User: The target is a universal stress protein from Natrialbaceae, and the binder is a 70-residue minibinder.

Target sequence: MPDRVLVALDGSKQSENALAYAVDTFPDATLVCFHAIDPFDSDPEGADAEPLTESWLEGEHERADQLFDRALEAVGVDAERIERETSIGAPAESIVAYAEQEAIDGIVVGSYGRGEASHLKLGSVSEVVVRRAPVPVTVVR

Starting design: SPAMRRIEERLRRSGMPYLDRASKADSPPARALLRRALRLLQALKNGDDASLDELEREFDAAVEAFEASQ

Computed backbone of the complex, before any changes:
């Protein structure tokens, strides 16, 4: 019976569906909602803040908090069930590293992420996580 | 360039965990590591191949100093 389950969130509807699934499927688990902040994923409109500066980190954490708030509200899950985690790095690598380093018993991801074509079988993040994760992975379609 | 692709890939696979830890540590070695990573990212973004080998060595040294401080 899993105690702590990581749910990957990137602001997409698919990631919110993954959270909804985890809420229903693991009612007694702590859900670790995880968002990766990728310094290589530069937004042209965000070019004002240089990556890894204090102001950039503050902005990215604020955006992550808004992303978490929207997902929790959209799913209707109580914040007390949720731990929020952010990490600097590429999403798939960060998810795997977190599961390797922390007490994570399972991972729940959407089948594809923000900005990926929905006609693909699996997105790049879910494909890497399935191949590399040290714990069971549930891919939610 | 091939060198830029190799260094970018290495940073994504092996370097990012240190950046994550440094961003949370808030110490002089952590801040130094983040500054070196920024220089390396800027060189990659700007296509500055001439600086990459030196910047990579400086980044690696900053990682070692950060690890020794933890």
């Amino acid at each position: 019976m899993p105690d702590r389950v990581l749910v990957a969130l990137d602001g997409s509807k698919q990631s919110e569906n993954a959270l909804a699934y985890a809420v229903d499927t693991f009612p007694d688990a702590t859900l670790v909602c995880f968002h990766a902040i990728d310094p290589f994923d530069s937004d042209p409109e965000g070019a004002d803040a240089e990556p890894l500066t204090e102001s950039w980190l503050e902005g990215e954490h604020e955006r992550a908090d808004q992303l978490f708030d929207r997902a929790l509200e959209a799913v209707g899950v109580d914040a007390e069930r949720i731990e929020r985690e952010t990490s600097i790095g590429a999403p798939a690598e960060s998810i795997v590293a977190y599961a390797e380093q922390e007490a994570i018993d399972g991972i729940v991801v959407g089948s594809y992420g923000r900005g990926e074509a929905s006609h693909l079988k699996l997105g790049s993040v879910s494909e890497v996580v399935v191949r590399r994760a040290p714990v069971p992975v549930t891919v939610v379609r | 360039s091939p060198a830029m692709r190799r260094i970018e890939e290495r940073l994504r696979r092996s370097g990012m965990p240190y950046l994550d830890r440094a961003s949370k540590a808030d110490s002089p070695p952590a801040r130094a590591l983040l500054r070196r990573a920024l220089r390396l990212l800027q060189a990659l973004k700007n296509g500055d191949d001439a600086s990459l080998d030196e910047l990579e060595r400086e980044f690696d040294a900053a990682v070692e100093a950060f690890e020794a401080s933890q």

How does this design sit on the target?

Model: It uses two helices. On the first, E8, L11, R12 and M16 gather around F40 in a target loop. R12 also forms a salt bridge with target D38, and M16 reaches target P39 and G89. Further along, binder D20 and K24 hydrogen-bond to the target strand running from T86 to I88, while S23 rests on target L57. On the second helix, L38 and Q42 meet target E50, and L41 lies against target F40 and P51.

These structures, and every binding outcome that follows, are predicted from models of the complex rather than measured. Each round makes replacements in the binder and is compared with the baseline, the best design so far.

User: What happens with M16W and D20L?

Model: Predicted affinity is much lower. In the baseline, M16 fits against target P39, F40 and G89, and D20 hydrogen-bonds to S87 and the backbone of I88. Tryptophan is far bulkier than methionine, and a leucine side chain cannot make those bonds. Either could matter, but the variant has no reliable pose to inspect.

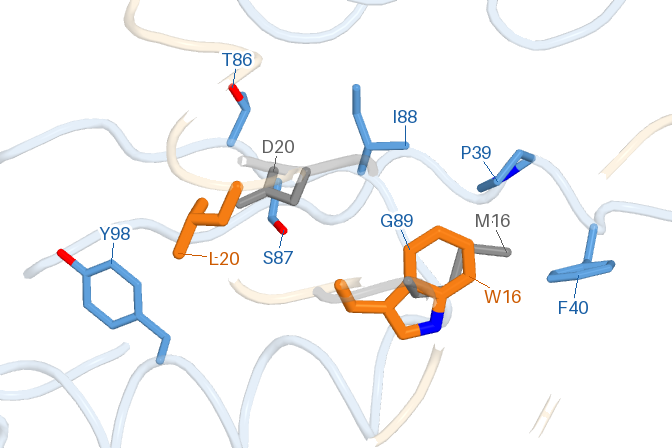
M16W and D20L near target P39, F40 and T86 to G89, with old side chains gray, new ones orange and target residues blue. The close-ups each come from a single predicted structure, whose polar contacts are dashed; only those that persist from model to model count as bonds in the text.

User: And D20H with L41E?

Model: This pair lowers predicted affinity. Histidine can hydrogen-bond, but its ring has a different reach from aspartate's. L41E puts a charge where leucine covers the nonpolar target residues F40 and P51. Both are plausible costs, though the model cannot place this binder with confidence.

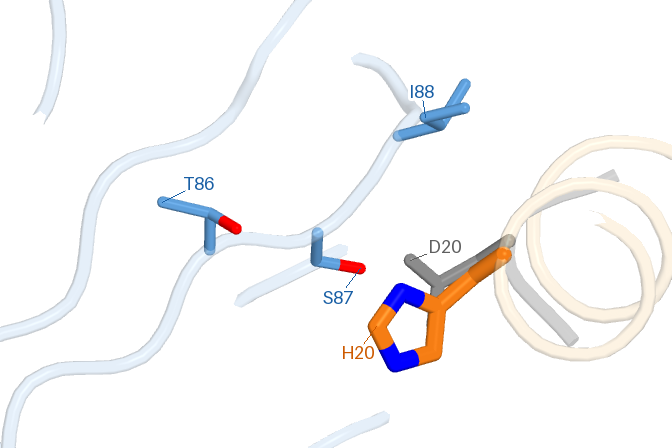
D20H, overlaid on the baseline pose, beside target T86, S87 and I88.

User: What about L11S and D20E?

Model: Predicted affinity falls a long way. Serine is small and polar, a poor substitute for L11 against target F40. Glutamate keeps the charge of D20 but adds a carbon, which may carry it past its partners on the target strand. With no dependable pose, both explanations are inferences.

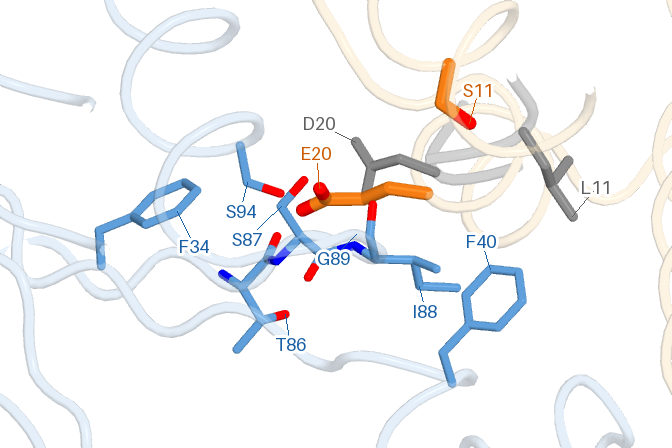
L11S and D20E, overlaid on the baseline pose, near target F40 and T86 to G89.

User: How do R12F and M16I fare?

Model: They give lower predicted affinity, and the binder's placement is uncertain. Phenylalanine cannot keep the salt bridge from R12 to target D38. Isoleucine is shorter than methionine and branches near the backbone, so it may fit poorly against target P39, F40 and G89.

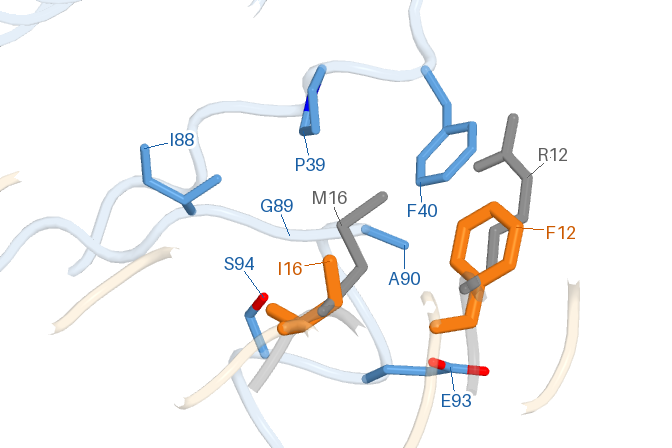
R12F and M16I near target P39, F40, I88 and G89.

User: What does R13D with M16V do?

Model: Predicted affinity is far lower, with no settled pose. R13 has no steady contact to lose, although reversing its charge could act at a distance or on the helix. Valine probably lacks methionine's reach toward target P39, F40 and G89.

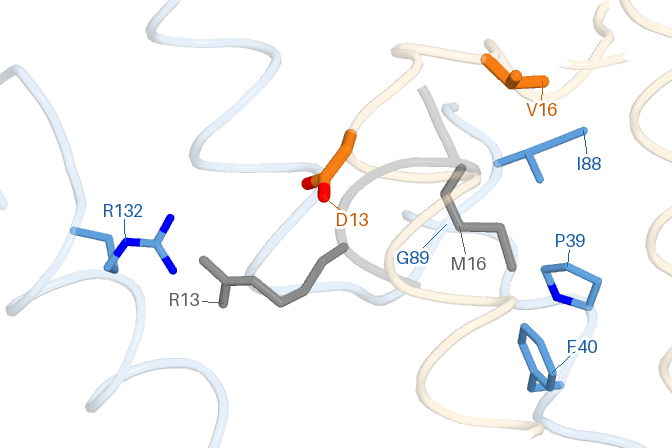
R13D and M16V, overlaid on the baseline pose, with target P39, F40, G89 and R132.

User: And R12H with L38V?

Model: Predicted affinity is about the same. H12 still lies on target F40 but gives up the salt bridge to D38, while V38 moves from target E50 to L52 and T53. The salt bridge may be dispensable, or the new packing may offset its loss. The starting design remains the baseline.

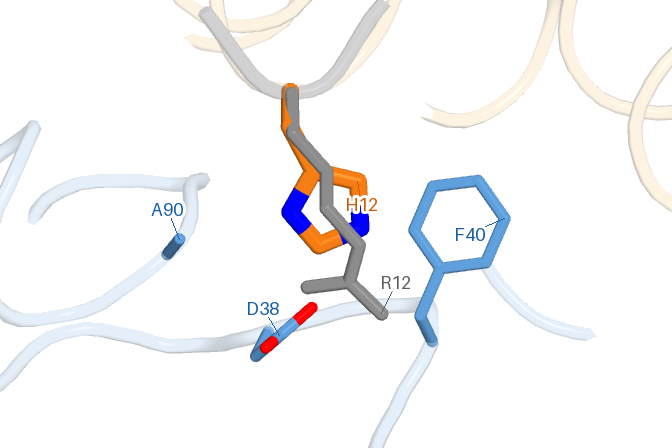
R12H beside target D38, F40 and A90.

User: What comes of R13D and D20V?

Model: A large drop in predicted affinity. Valine has no side-chain group to replace the bonds from D20 to target S87 and I88. However, no clear pose emerges, and R13D is also present in the M16V variant, so the charge reversal could share the blame.

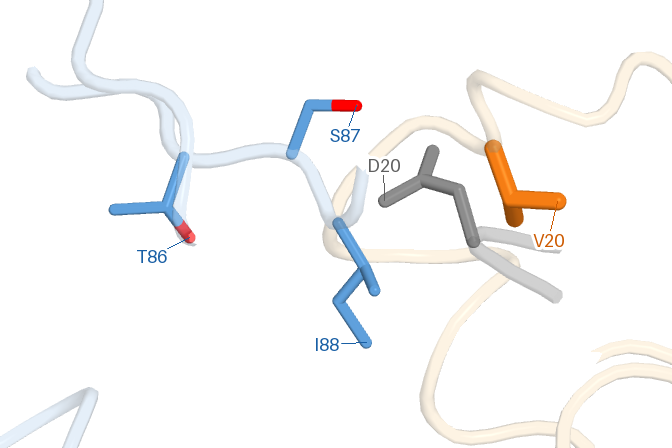
D20V beside target T86, S87 and I88.

User: How about P2N and L38F?

Model: They leave predicted affinity essentially unchanged. Position 2, at the tip of the first helix, makes no lasting target contact either way. F38 keeps leucine's contact with target E50 and adds P51, without evident benefit. Position 38 appears to accept different sizes, and the baseline stays.

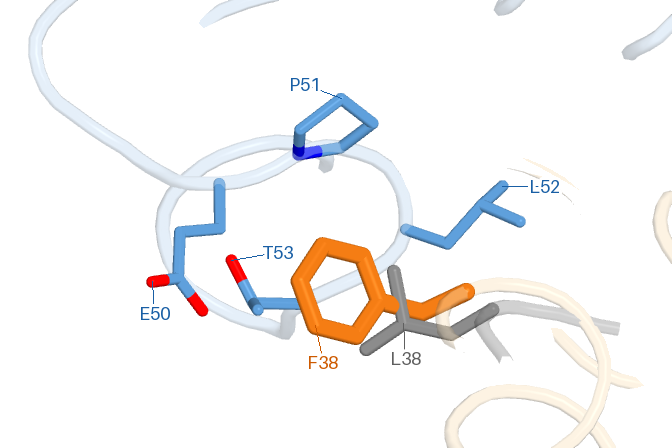
L38F beside target E50, P51, L52 and T53.

User: What about L41A and E54R?

Model: Predicted affinity goes down. Binder E54 sits on the third helix with no steady target contact, whereas L41 covers target F40 and P51. Trimming it to alanine is the likelier cause, since that removes most of the nonpolar side chain, but the pose is too uncertain to confirm this.

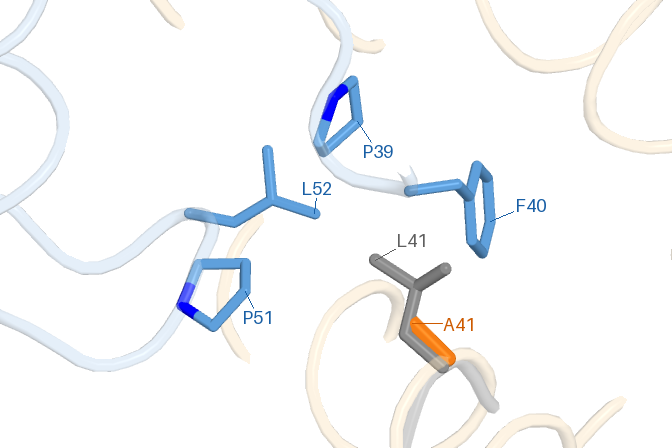
L41A near target P39, F40, P51 and L52.

User: And L19Y with L38M?

Model: Predicted affinity drops sharply, and the model finds no convincing placement. L19 only grazes target L52 and I88, and tyrosine brings a ring and a hydroxyl into that nonpolar space. L38 lies on target E50. Because valine and phenylalanine seem tolerated there, L19Y is the stronger suspect, though it is not isolated.

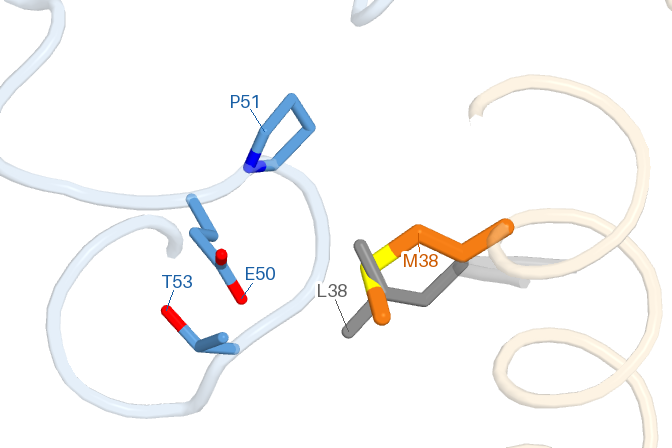
L38M, overlaid on the baseline pose, beside target E50, P51 and T53.

User: What do R12K and L19M give?

Model: Lower predicted affinity. Lysine keeps the positive charge but lacks the broad, flat tip of arginine, whose side chain meets target D38 and F40. Methionine stays nonpolar near target L52 and I88 but is more flexible than leucine. Without a trustworthy pose, the contacts do not explain the loss.

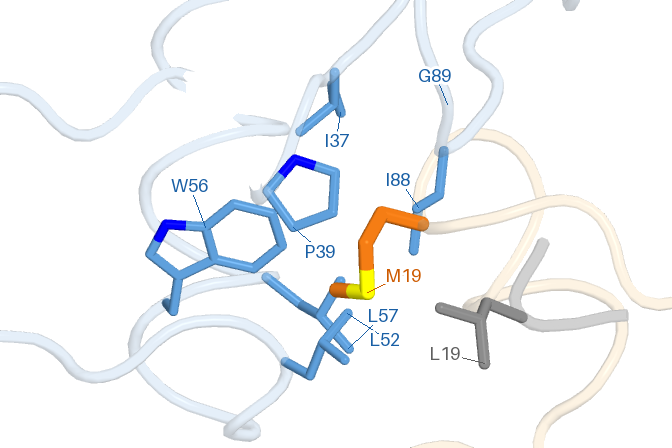
L19M, overlaid on the baseline pose, near target P39, L52, L57 and I88.

User: How does R12L with D20M turn out?

Model: Predicted affinity is much lower, and the pose is unresolved. Both replacements swap a charged side chain for a nonpolar one, ruling out the salt bridge to target D38 and the side-chain bonds to S87 and I88. Since the R12H variant manages without that bridge, D20M may be the costlier one.

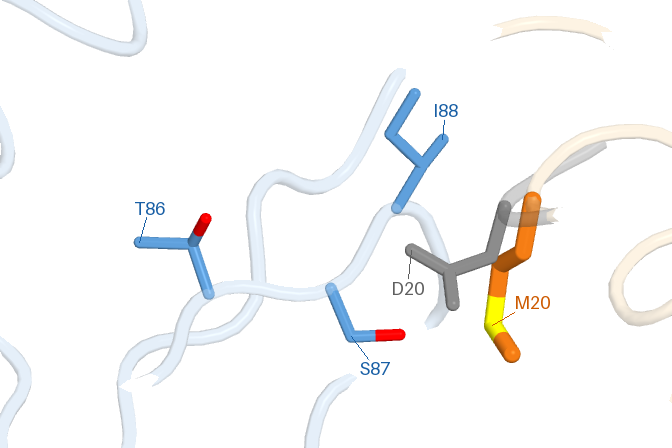
D20M beside target T86, S87 and I88.

User: And D20I with L34W?

Model: Predicted affinity falls steeply, again without a reliable pose. Isoleucine cannot reproduce the hydrogen bonds of D20, and tryptophan adds considerable bulk where L34 just brushes target L52. Acidic, aromatic and aliphatic substitutes for D20 have all accompanied losses, which suggests that the strand suits aspartate's particular length and polarity.

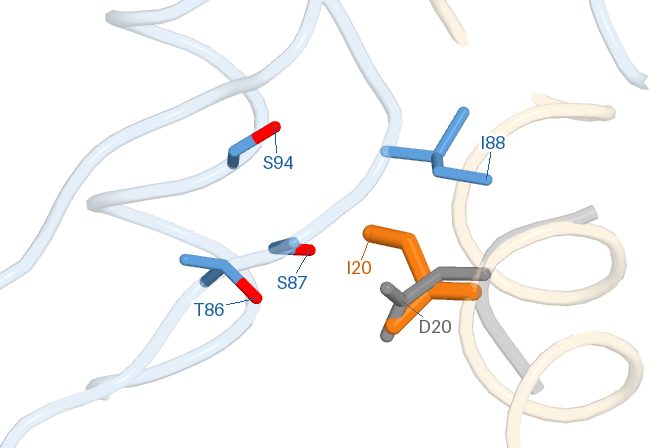
D20I, overlaid on the baseline pose, near target T86, S87, I88 and S94.

User: What happens with Q42N and N46R?

Model: Predicted affinity is much higher. Q42 hydrogen-bonds to target E50, whereas the shorter N42 nestles against P51 and L52 and bonds to the backbone of L52. R46 reaches target G46, where N46 has no steady contact.

The wider interface adjusts too. Binder L19, L34 and L38 gain packing on target I88, E54 and L52, respectively. The R12 salt bridge disappears, as do the contacts of M16 with target F40 and S23 with target L57. The new backbone bond may seat the second helix better, but the two replacements cannot be credited separately. Both enter the baseline.

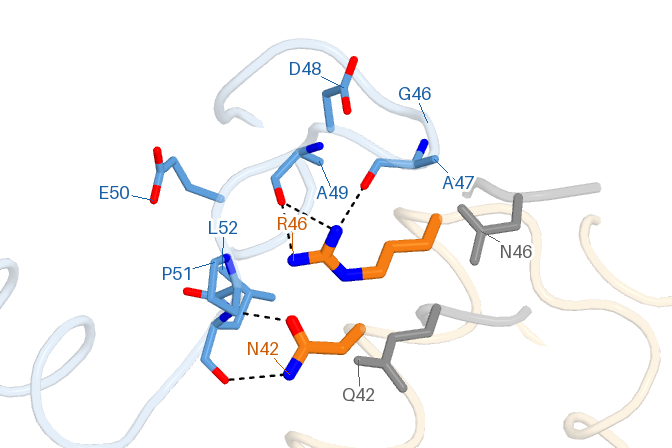
Q42N and N46R along the target stretch from G46 to L52.

User: From that baseline, what do M16L and L19M do?

Model: They make predicted affinity far lower. L16 loses methionine's hold on target P39 and G89, while M19 still meets I88. The pose shifts, separating binder L34 from target E54, and L38 from target T53 and E54. This fits a need for methionine's long, unbranched chain at 16, although L19M also appears in an earlier loss.

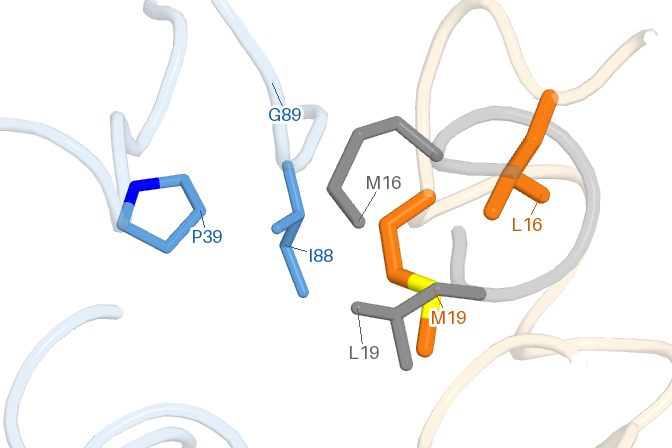
M16L and L19M beside target P39, I88 and G89.

User: What about L11M and L19F?

Model: Predicted affinity rises. F19 keeps leucine's contact with target I88 and extends to P39, while M11 touches F40 more lightly than L11 does. A backbone hydrogen bond between binder K45 and target G46 is lost. The ring spanning two nonpolar residues is the likelier source of the gain. The earlier tyrosine variant differs by a hydroxyl here, but also in its other residues, so it is no clean comparison. The baseline takes both replacements.

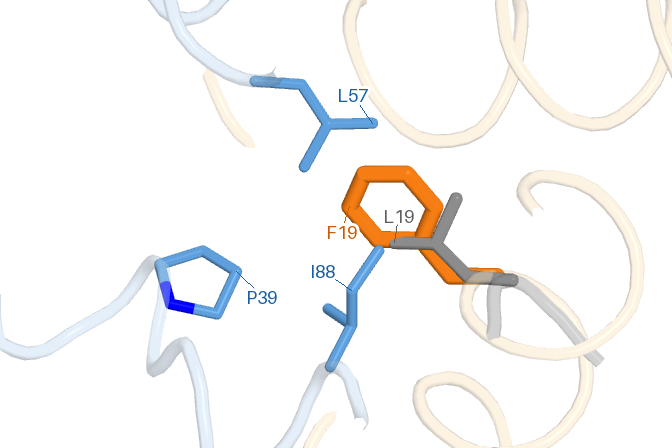
L19F beside target P39, L57 and I88.

User: And S23A with N42K?

Model: Predicted affinity is lower by a wide margin. Position 23 skims target L57 and I88 either way. K42 forms a salt bridge with target E50 but abandons asparagine's packing and its bond to the L52 backbone.

Binder M16 and F19 pick up target A90 and L52, but K24 loses its bond to target T86, L34 leaves target E54, and L38 leaves L52. Binder R13 also comes close to the like-charged target R132. The salt bridge seems a poor trade for the fit of N42.

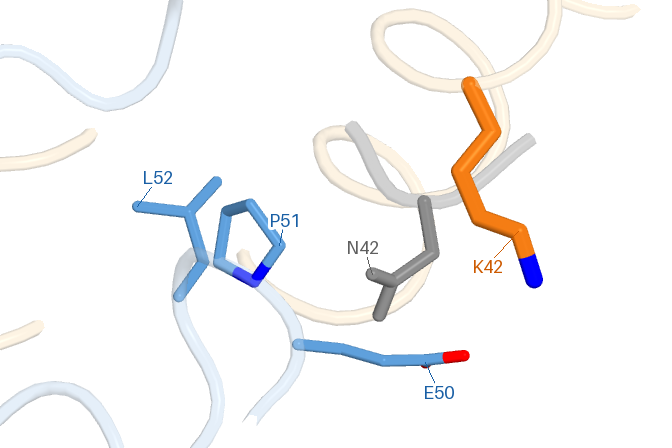
N42K beside target E50, P51 and L52.

User: How do S14E and L41I fare?

Model: They yield higher predicted affinity. Position 14 has no steady target contact before or after, though glutamate might favor the helix. I41 keeps leucine's packing on target P39 and F40 and gives up L52. Binder K45 now bonds to the P39 backbone and lies against F40, perhaps helped by the altered shape at 41. Neither replacement is isolated, and both join the baseline.

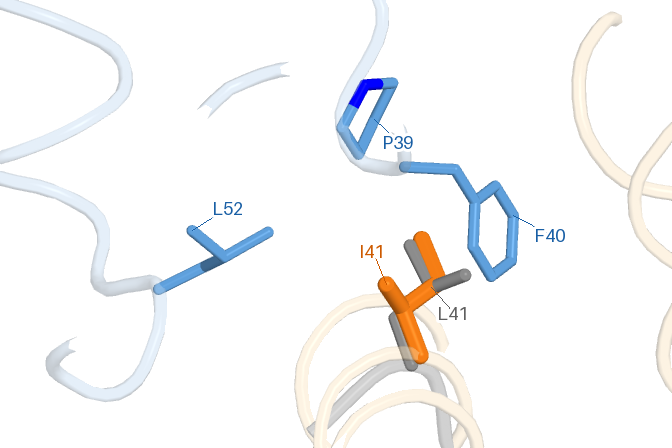
L41I beside target P39, F40 and L52.

User: What is the effect of R12K and L44H?

Model: Predicted affinity is lower. Both positions still touch target F40, but binder K45 loses its packing on that ring. Histidine is more polar than leucine and may cover F40 less well. R12K is also part of an earlier loss, so either could be responsible.

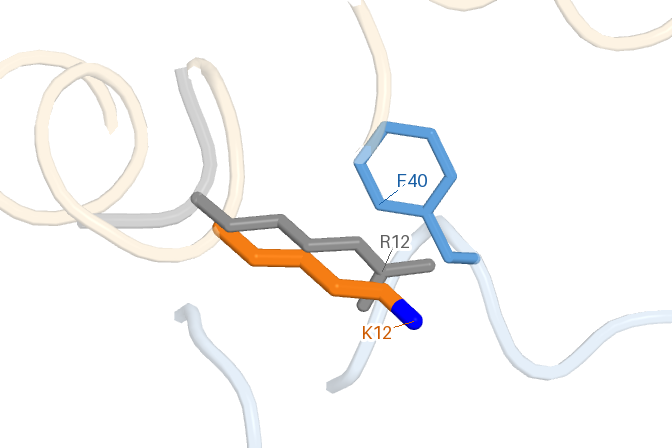
R12K beside target F40.

User: Which design comes out best overall?

Model: The one carrying L11M, S14E, L19F, L41I, Q42N and N46R. Its predicted affinity is much higher than the starting design's, and its interface is modeled with confidence.

Final design: SPAMRRIEERMRREGMPYFDRASKADSPPARALLRRALRLINALKRGDDASLDELEREFDAAVEAFEASQ

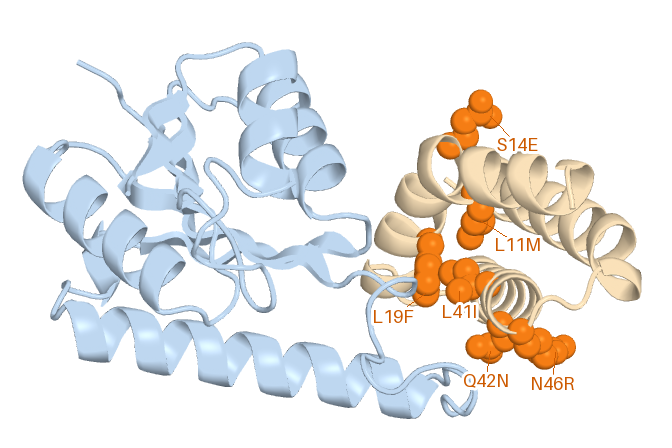
The final complex, with the target pale blue, the binder pale orange and side chains that differ from the start as orange spheres.

User: So what does this target want from a binder?

Model: The predictions favor a close, largely nonpolar enclosure of target P39 and F40. Binder E8, M11, R12, M16, I41, L44 and K45 surround F40, with flexible methionine preferred at 16 and a sizeable hydrophobic side chain at 41. Phenylalanine at 19 links target P39 to I88, while L34 and L38 cover the target's L52 to E54 stretch.

They also favor hydrogen bonds to the target's backbone on either side of that patch. Binder D20 bonds to I88, as well as to S87, and K24 bonds to T86. N42 bonds to L52, and K45 to P39, as well as to S42. The short polar side chains at 20 and 42 look especially worth keeping.

Because the replacements come in pairs, individual preferences remain inferences. Still, the predictions argue against replacing D20, putting branched or bulky residues at 16, making 41 small or charged, or using lysine at 42 to reach target E50. On this surface, snug packing and backbone hydrogen bonds appear to count for more than salt bridges.